Side-chain swaps in a minibinder for a KOW domain-containing protein

The target, a KOW domain-containing protein from Synergistota: MGVTSPIQDERYRAGEIVIVRRGKYAGKPFAVVGRDDGRILIANGAEYKAAKPKRKNVIHLQQTHYYLEDVAGRVAGGKPLDNGWLMQKISHVLENSGTSCRQEDETA

The starting design, a 90-residue minibinder: MNVSKSNRFYFKVTLTNFKQASKKERKRIKKDLYKIIKEIIKEASPSDRKEIRKYLRKAIKYDKPYSLSKSKKDLEKIFKEFFNYLKSKQ

Co-folded model of the target and the binder:
């Protein structure tokens, strides 16, 4: 765990959905799957496959405040992430505007 | 609908961030919102483009430096209406 990370430990955690702001895949969502030397590792099972996540500086990422508990659990348990499974989890977020399978309408 | 799910999602989450942003970050996030609208225009059908440009013009009209607090509320309302328009065209 980084001792002097400029990034808050709660932000850009494994399972969080982010959007790349620049480059070839700008506008596309990805799951955070880890950190590496102050950079954020992201994958979506398609453009960035889970076995070969892309390292991104946080300045190139847009936080979404959407969080995939299943991805976080697998990363925390050291379990591999399947590309198709990861694609499905992210697609579900897009369809439900980021509700992670909870049915809290949030009514209000 | 021609507008991708990815760009609708990008707009939605960016709008959420705009509502929650500090004054320092708000300007950058607002620029991102305009950029996303322009990308959505590129995806949209010709008839949808005309309507989307109306939302963009309205947002720009209310985007005045001298009334930032009022402008923020007005911009949030316009951007929310635009997102509702995007959902209705699903």
């Amino acid at each position: 765990m980084g001792v002097t990370s400029p990034i808050q430990d709660e932000r850009y955690r494994a399972g969080e959905i982010v959007i790349v702001r620049r480059g070839k895949y700008a506008g596309k969502p990805f799951a955070v799957v880890g950190r590496d030397d102050g950079r954020i590792l992201i994958a979506n099972g398609a453009e960035y496959k889970a076995a070969k996540p892309k390292r991104k500086n946080v300045i190139h990422l847009q936080q979404t405040h959407y969080y995939l508990e299943d991805v976080a659990g697998r990363v925390a348990g050291g379990k591999p992430l399947d590309n198709g499974w990861l694609m499905q989890k992210i697609s579900h977020v897009l369809e439900n505007s980021g509700t992670s399978c909870r049915q809290e309408d949030e009514t209000a | 609908m021609n507008v991708s799910k990815s760009n609708r999602f990008y707009f939605k989450v960016t709008l959420t961030n705009f509502k929650q942003a500090s004054k320092k970050e708000r300007k950058r996030i607002k620029k991102d919102l305009y950029k996303i609208i322009k990308e959505i225009i590129k995806e949209a059908s010709p008839s949808d483009r005309k309507e989307i440009r109306k939302y963009l013009r309205k947002a720009i009209k209310y985007d005045k430096p001298y009334s930032l607090s009022k402008s923020k509320k007005d911009l949030e309302k316009i951007f929310k209406e635009f997102f509702n328009y995007l959902k209705s065209k699903q």

The site combines a largely hydrophobic patch, including target Ile17, Ile19, Pro29, Tyr66, Val93 and Leu94, with polar neighbours such as Arg21, His65 and Glu95. The binder lays its first helix across the patch, while its second helix approaches target Arg21.

All structures and binding changes here come from computation, not measurement. Each trial alters the incumbent, the best design so far, and its swaps carry forward only if it ranks higher.

How does Arg28Glu rate as a change to binding?

Prediction: Neutral, most likely. Binder Arg28, on the second helix, sits near the similarly charged target Arg21. Glutamate removes that repulsion but finds no steady partner. Binder Lys12 also loses contact with target Ser97, and binder Val13 with target Tyr66, perhaps offsetting any benefit.

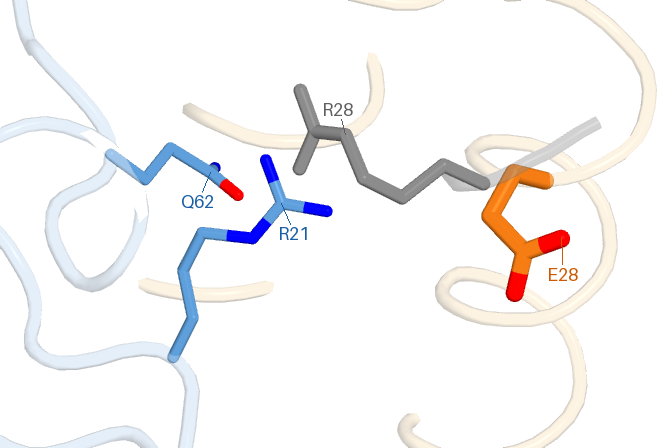
Arg28Glu near target Arg21 and Gln62, with the old side chain gray, the new one orange and target residues blue. Throughout, dashed lines are the polar contacts of just the one model drawn; the text goes by what most predictions agree on, which may be fewer bonds.

Does Lys5Phe/Asp32Tyr affect how the binder binds?

Prediction: It seems to, and binding weakens. Binder Lys5, on the first helix, forms a salt bridge with target Glu95, and binder Asp32, on the second, forms one with target Arg21. Uncharged rings can make neither, and the variant cannot be placed reliably. Either lost charge or added bulk could be responsible.

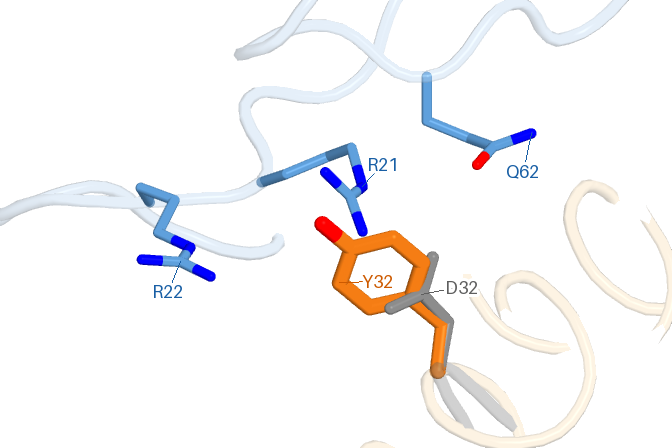
Asp32Tyr, laid onto the incumbent's pose, near target Arg21, Arg22 and Gln62.

Does Phe9Val leave affinity intact?

Prediction: No, affinity drops. From the first helix, binder Phe9 nestles among target Ile17, Ile19, Pro29, Thr64, Tyr66, Val93, Leu94 and Ser97. With valine, the binding arrangement becomes uncertain. Although hydrophobic, valine is probably too short to fill the ring's space.

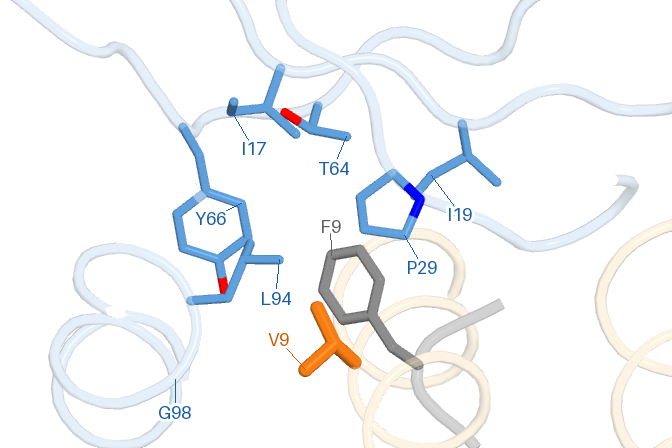
Phe9Val among target Ile17, Ile19, Pro29, Tyr66 and Leu94.

Would Ser6Trp/Lys12Asn strengthen the binder's grip?

Prediction: No, it weakens the grip. On the first helix, binder Ser6 grazes target Gly27, Lys28, Pro29 and Leu94, while binder Lys12 rests against target Ser97. No dependable complex emerges for the variant. Tryptophan may crowd a spot suited to serine, though the asparagine could also contribute.

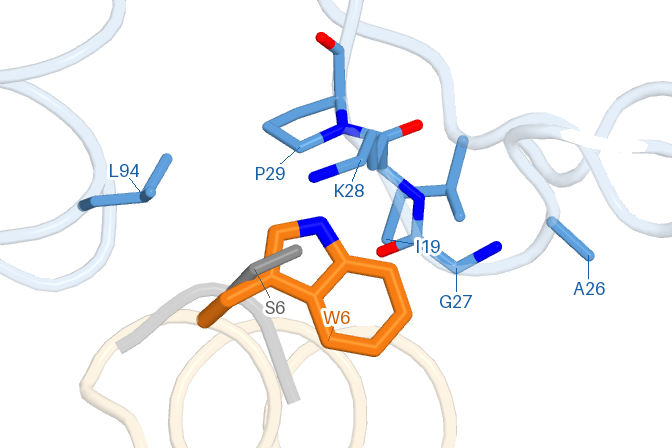
Ser6Trp, overlaid on the incumbent's pose, beside target Gly27, Lys28, Pro29 and Leu94.

Where does Phe9Arg/Val13Leu land relative to the incumbent?

Prediction: Below it. Arginine brings a charge to the hydrophobic seat of binder Phe9, where shedding water is probably costly. Leucine enlarges binder Val13, which lies a helical turn away against target Thr64 and Tyr66. The new contacts are uncertain, and the two effects cannot be separated.

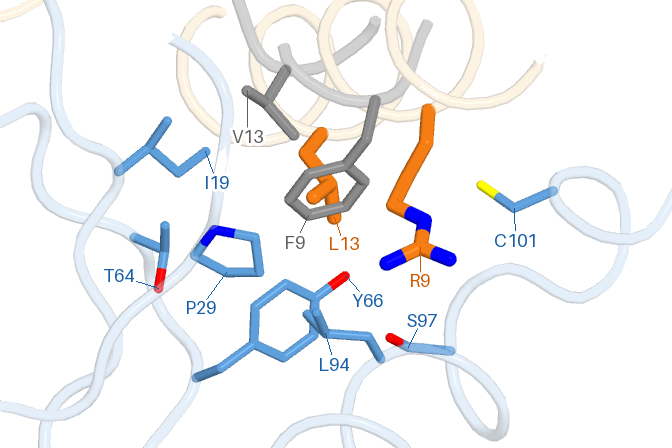
Phe9Arg/Val13Leu with target Ile19, Pro29, Thr64, Tyr66 and Leu94.

What is the verdict on Ser6Ile/Leu15Phe?

Prediction: Harmful, most likely. Binder Leu15, also on the first helix, has no lasting target contact to lose, while isoleucine adds branched bulk near target Pro29. The variant lacks a convincing pose. Crowding at binder position 6 is plausible, but the phenylalanine might also disturb the binder itself.

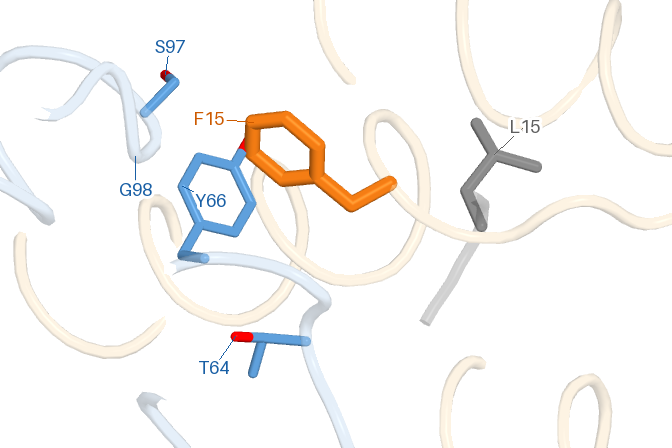
Leu15Phe, laid onto the incumbent's pose, with target Thr64, Tyr66, Ser97 and Gly98.

Does Ser6Val alone make a difference to binding?

Prediction: Apparently so: binding weakens. Even this modest enlargement leaves the binder's placement in doubt. Serine's light touch on target Gly27 through Pro29 need not mean there is room to spare. Its small size, its hydroxyl or both may matter.

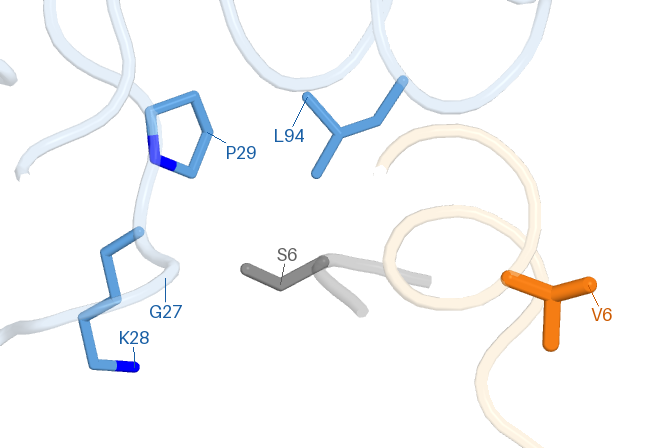
Ser6Val, superposed on the incumbent's pose, beside target Gly27, Lys28, Pro29 and Leu94.

Is affinity preserved with Ser6Val/Arg28Lys?

Prediction: No, it falls. Lysine retains the positive charge that binder Arg28 holds near target Arg21, and neither new side chain can be positioned with confidence. Since Ser6Val is unfavorable alone, it may be enough to explain the loss.

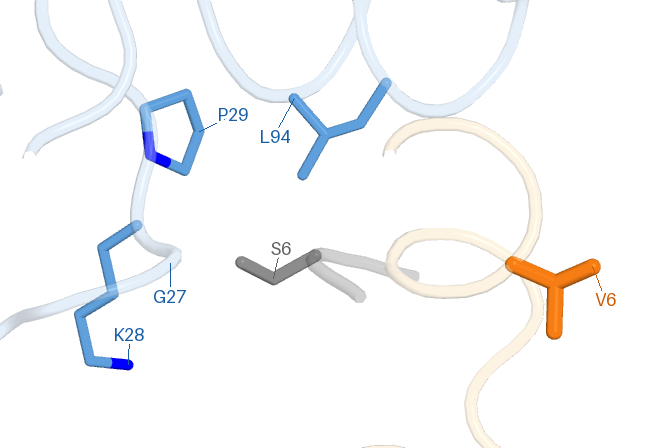
Ser6Val from the paired swap, laid onto the incumbent's pose, near target Gly27, Lys28, Pro29 and Leu94.

Would Ser6Leu/Lys12Tyr tighten the hold on the target?

Prediction: No, it loosens the hold. Leucine replaces the serine beside target Pro29, tyrosine replaces the lysine against target Ser97, and the resulting interface is unresolved. The loss matches the other enlargements of binder Ser6, so it says little about tyrosine alone.

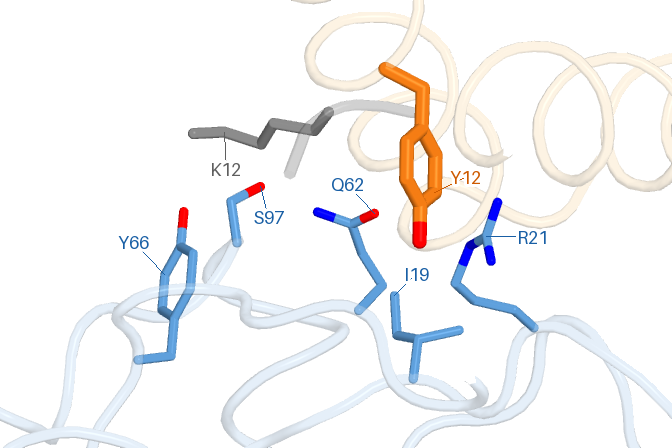
Lys12Tyr, overlaid on the incumbent's pose, with target residues including Tyr66 and Ser97.

Where does Phe9His/Val13Trp rank against the incumbent?

Prediction: Lower. Histidine offers the hydrophobic patch a smaller, more polar ring, while tryptophan needs much more room than valine beside target Thor64 and Tyr66. Either could spoil the fit, and there is no trustworthy pose to distinguish them.

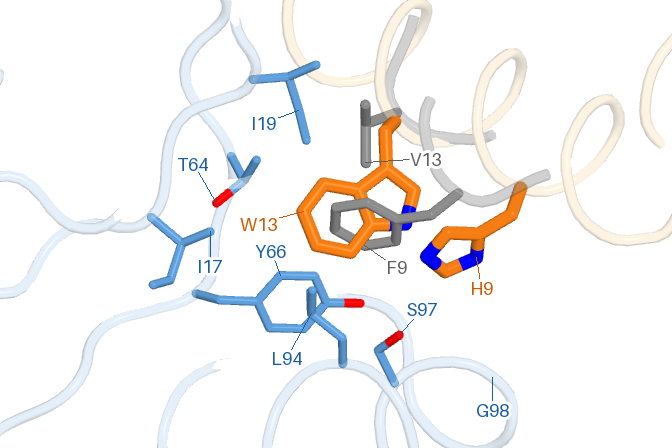
Phe9His/Val13Trp among target Ile17, Ile19, Thr64, Tyr66 and Leu94.

How should Asp32Glu be rated for binding?

Prediction: Probably neutral. The longer acid gives up the salt bridge to target Arg21 and only brushes that residue and target Gln62. New contacts may compensate: binder Lys5 meets target Leu94, while binder Lys12 and Lys35 hydrogen-bond to target Ser100 and the target Arg21 backbone, respectively. The starting design remains the incumbent.

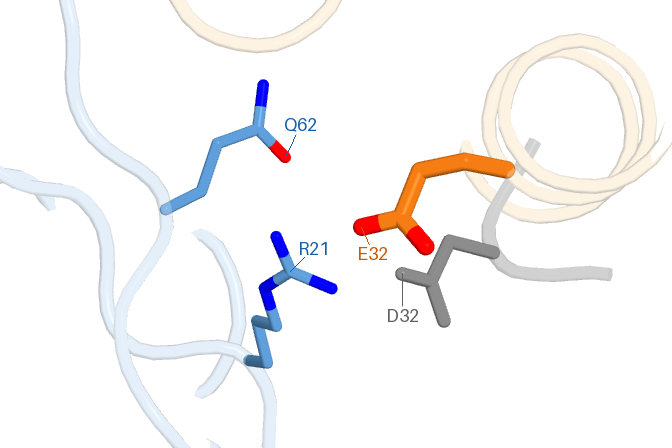
Asp32Glu beside target Arg21 and Gln62.

Does Lys12Trp affect binding?

Prediction: It seems to, and binding improves greatly. Where lysine leans on target Ser97, tryptophan lies against target Tyr66 and Gly98 and hydrogen-bonds to Tyr66. Its broad ring and NH donor probably suit this edge of the patch by supplying packing and a polar bond together. Binder Phe83, on the fourth helix, also reaches target Gly98, although binder Asn17 loses its hydrogen bond to the target Gln63 backbone. This variant becomes the incumbent.

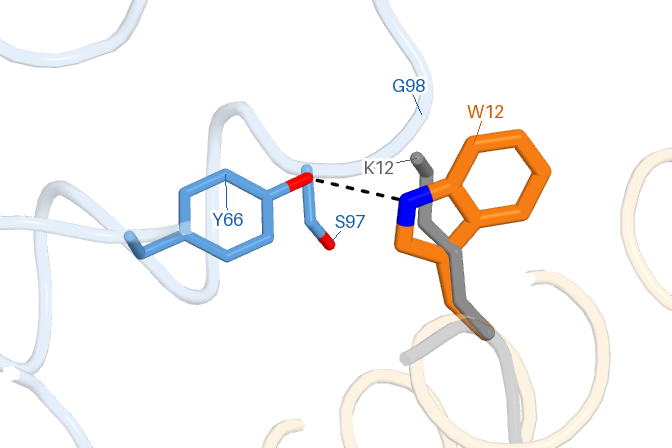
Lys12Trp with target Tyr66, Ser97 and Gly98.

Does affinity hold up under Trp12His/Ile52Leu?

Prediction: No, it drops. Histidine keeps the hydrogen bond to target Tyr66 and the contact with target Gly98 but stops packing against Tyr66. Binder Lys87 gains a hydrogen bond to the target Gly98 backbone. Binder position 52, on the third helix, has no steady target contact before or after, making the smaller ring the likelier cause.

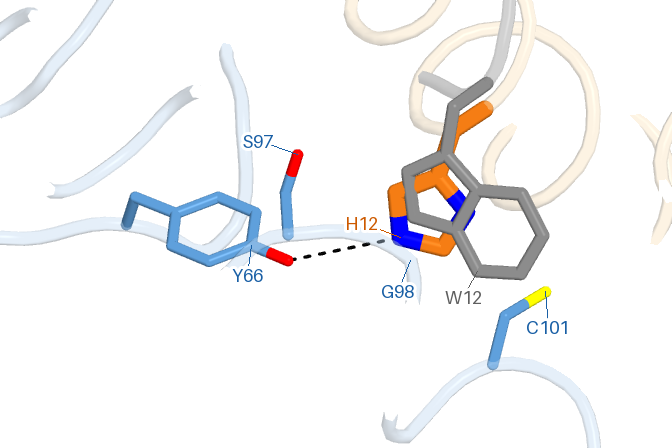
Trp12His near target Tyr66, Ser97, Gly98 and Cys101.

Would Lys5Ala/Val13Ala strengthen the grip?

Prediction: Yes, it strengthens binding. Binder position 5 trades its salt bridge with target Glu95 for packing against target Leu94. Binder position 13 keeps target Thr64 but lets go of target Ile19 and Tyr66. Binder Asn17 regains its bond to the target Gln63 backbone, while binder Asp32 loses its bridge to target Arg21. The contacts alone do not explain the gain. Alanine favors helices and may let this one settle better, but neither swap is tested alone. Both join Trp12 in the new incumbent.

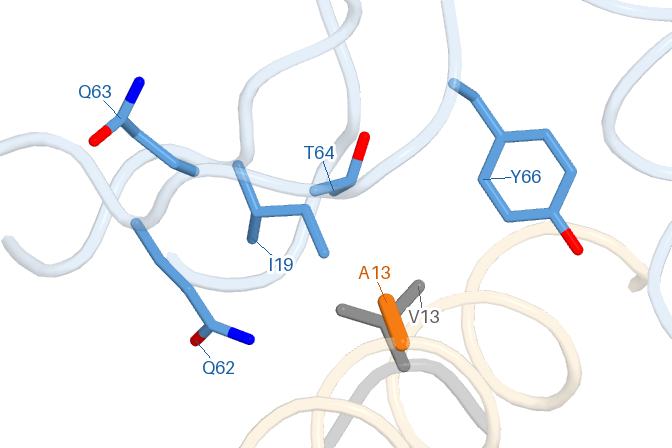
Val13Ala with target Ile19, Gln62, Gln63, Thr64 and Tyr66.

Where does Phe9Trp land relative to the incumbent?

Prediction: Far below it. Phenylalanine's extensive contacts, including target Ile17, Ile19, Tyr66 and Leu94, give way to an uncertain pose. Tryptophan is also aromatic, but its double ring is probably too large or awkwardly shaped for this space.

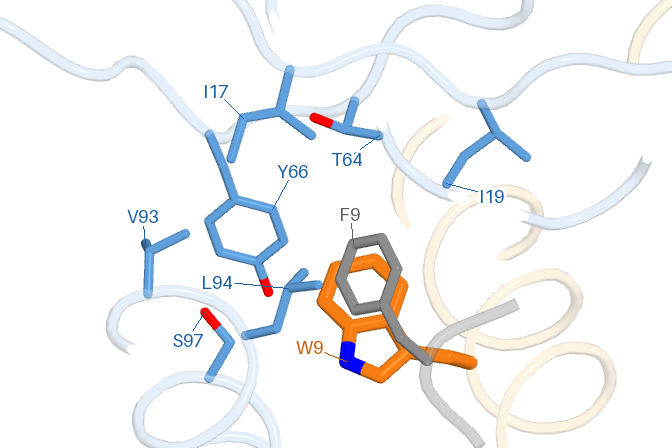
Phe9Trp among target Ile17, Ile19, Tyr66, Val93 and Leu94.

How does Trp12His/Ile60Lys rate as a change to binding?

Prediction: Harmful, most likely. Histidine here keeps the hydrogen bond to target Tyr66 and rests against target Tyr66, Ser97 and Gly98. Binder position 60, on the third helix, has no steady target contact in either form. Lost contacts therefore do not explain the result. Histidine may cover less surface than tryptophan, or lysine may unsettle the binder's fold.

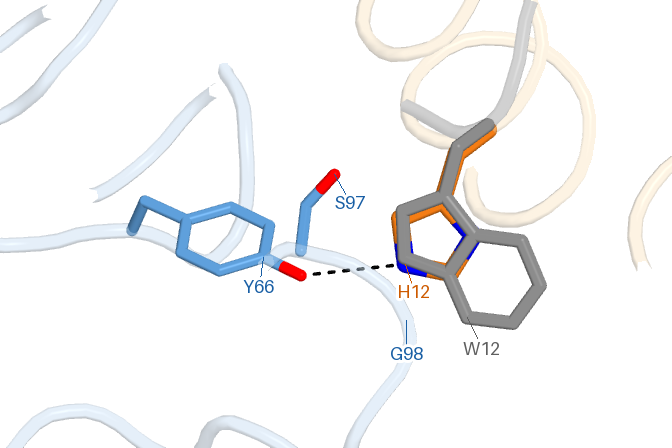
Trp12His beside target Tyr66, Ser97 and Gly98.

The best design overall carries Lys5Ala/Lys12Trp/Val13Ala, has a confidently modelled interface and is predicted to bind far better than the start: MNVSASNRFYFWATLTNFKQASKKERKRIKKDLYKIIKEIIKEASPSDRKEIRKYLRKAIKYDKPYSLSKSKKDLEKIFKEFFNYLKSKQ

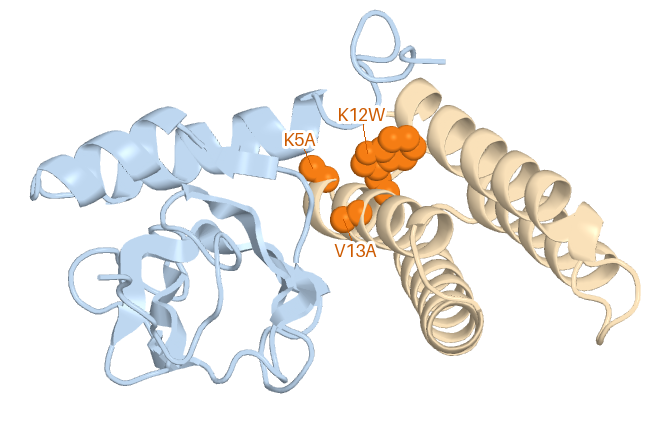
The final complex, with the target pale blue, the binder pale orange and side chains that differ from the start as orange spheres.

For this target, the predictions favor an interface carried by the binder's first helix, with Phe9 in the hydrophobic patch and Trp12 against target Tyr66 and Gly98. They favor small residues nearby: serine at binder position 6, and alanines, tested only together, at 5 and 13. Supporting contacts, never varied, include binder Tyr10 against target Ile19 and Gly27, and hydrogen bonds from binder Thr14, Asn17 and Gln20 to target Gln62, the Gln63 backbone and His65, respectively.

The predictions argue against enlarging binder Ser6, against smaller, larger or charged replacements for Phe9, and probably against shrinking Trp12 to histidine. The best design does without the starting salt bridges, which suggests that well-fitted rings and small neighbours matter more here than charge pairing.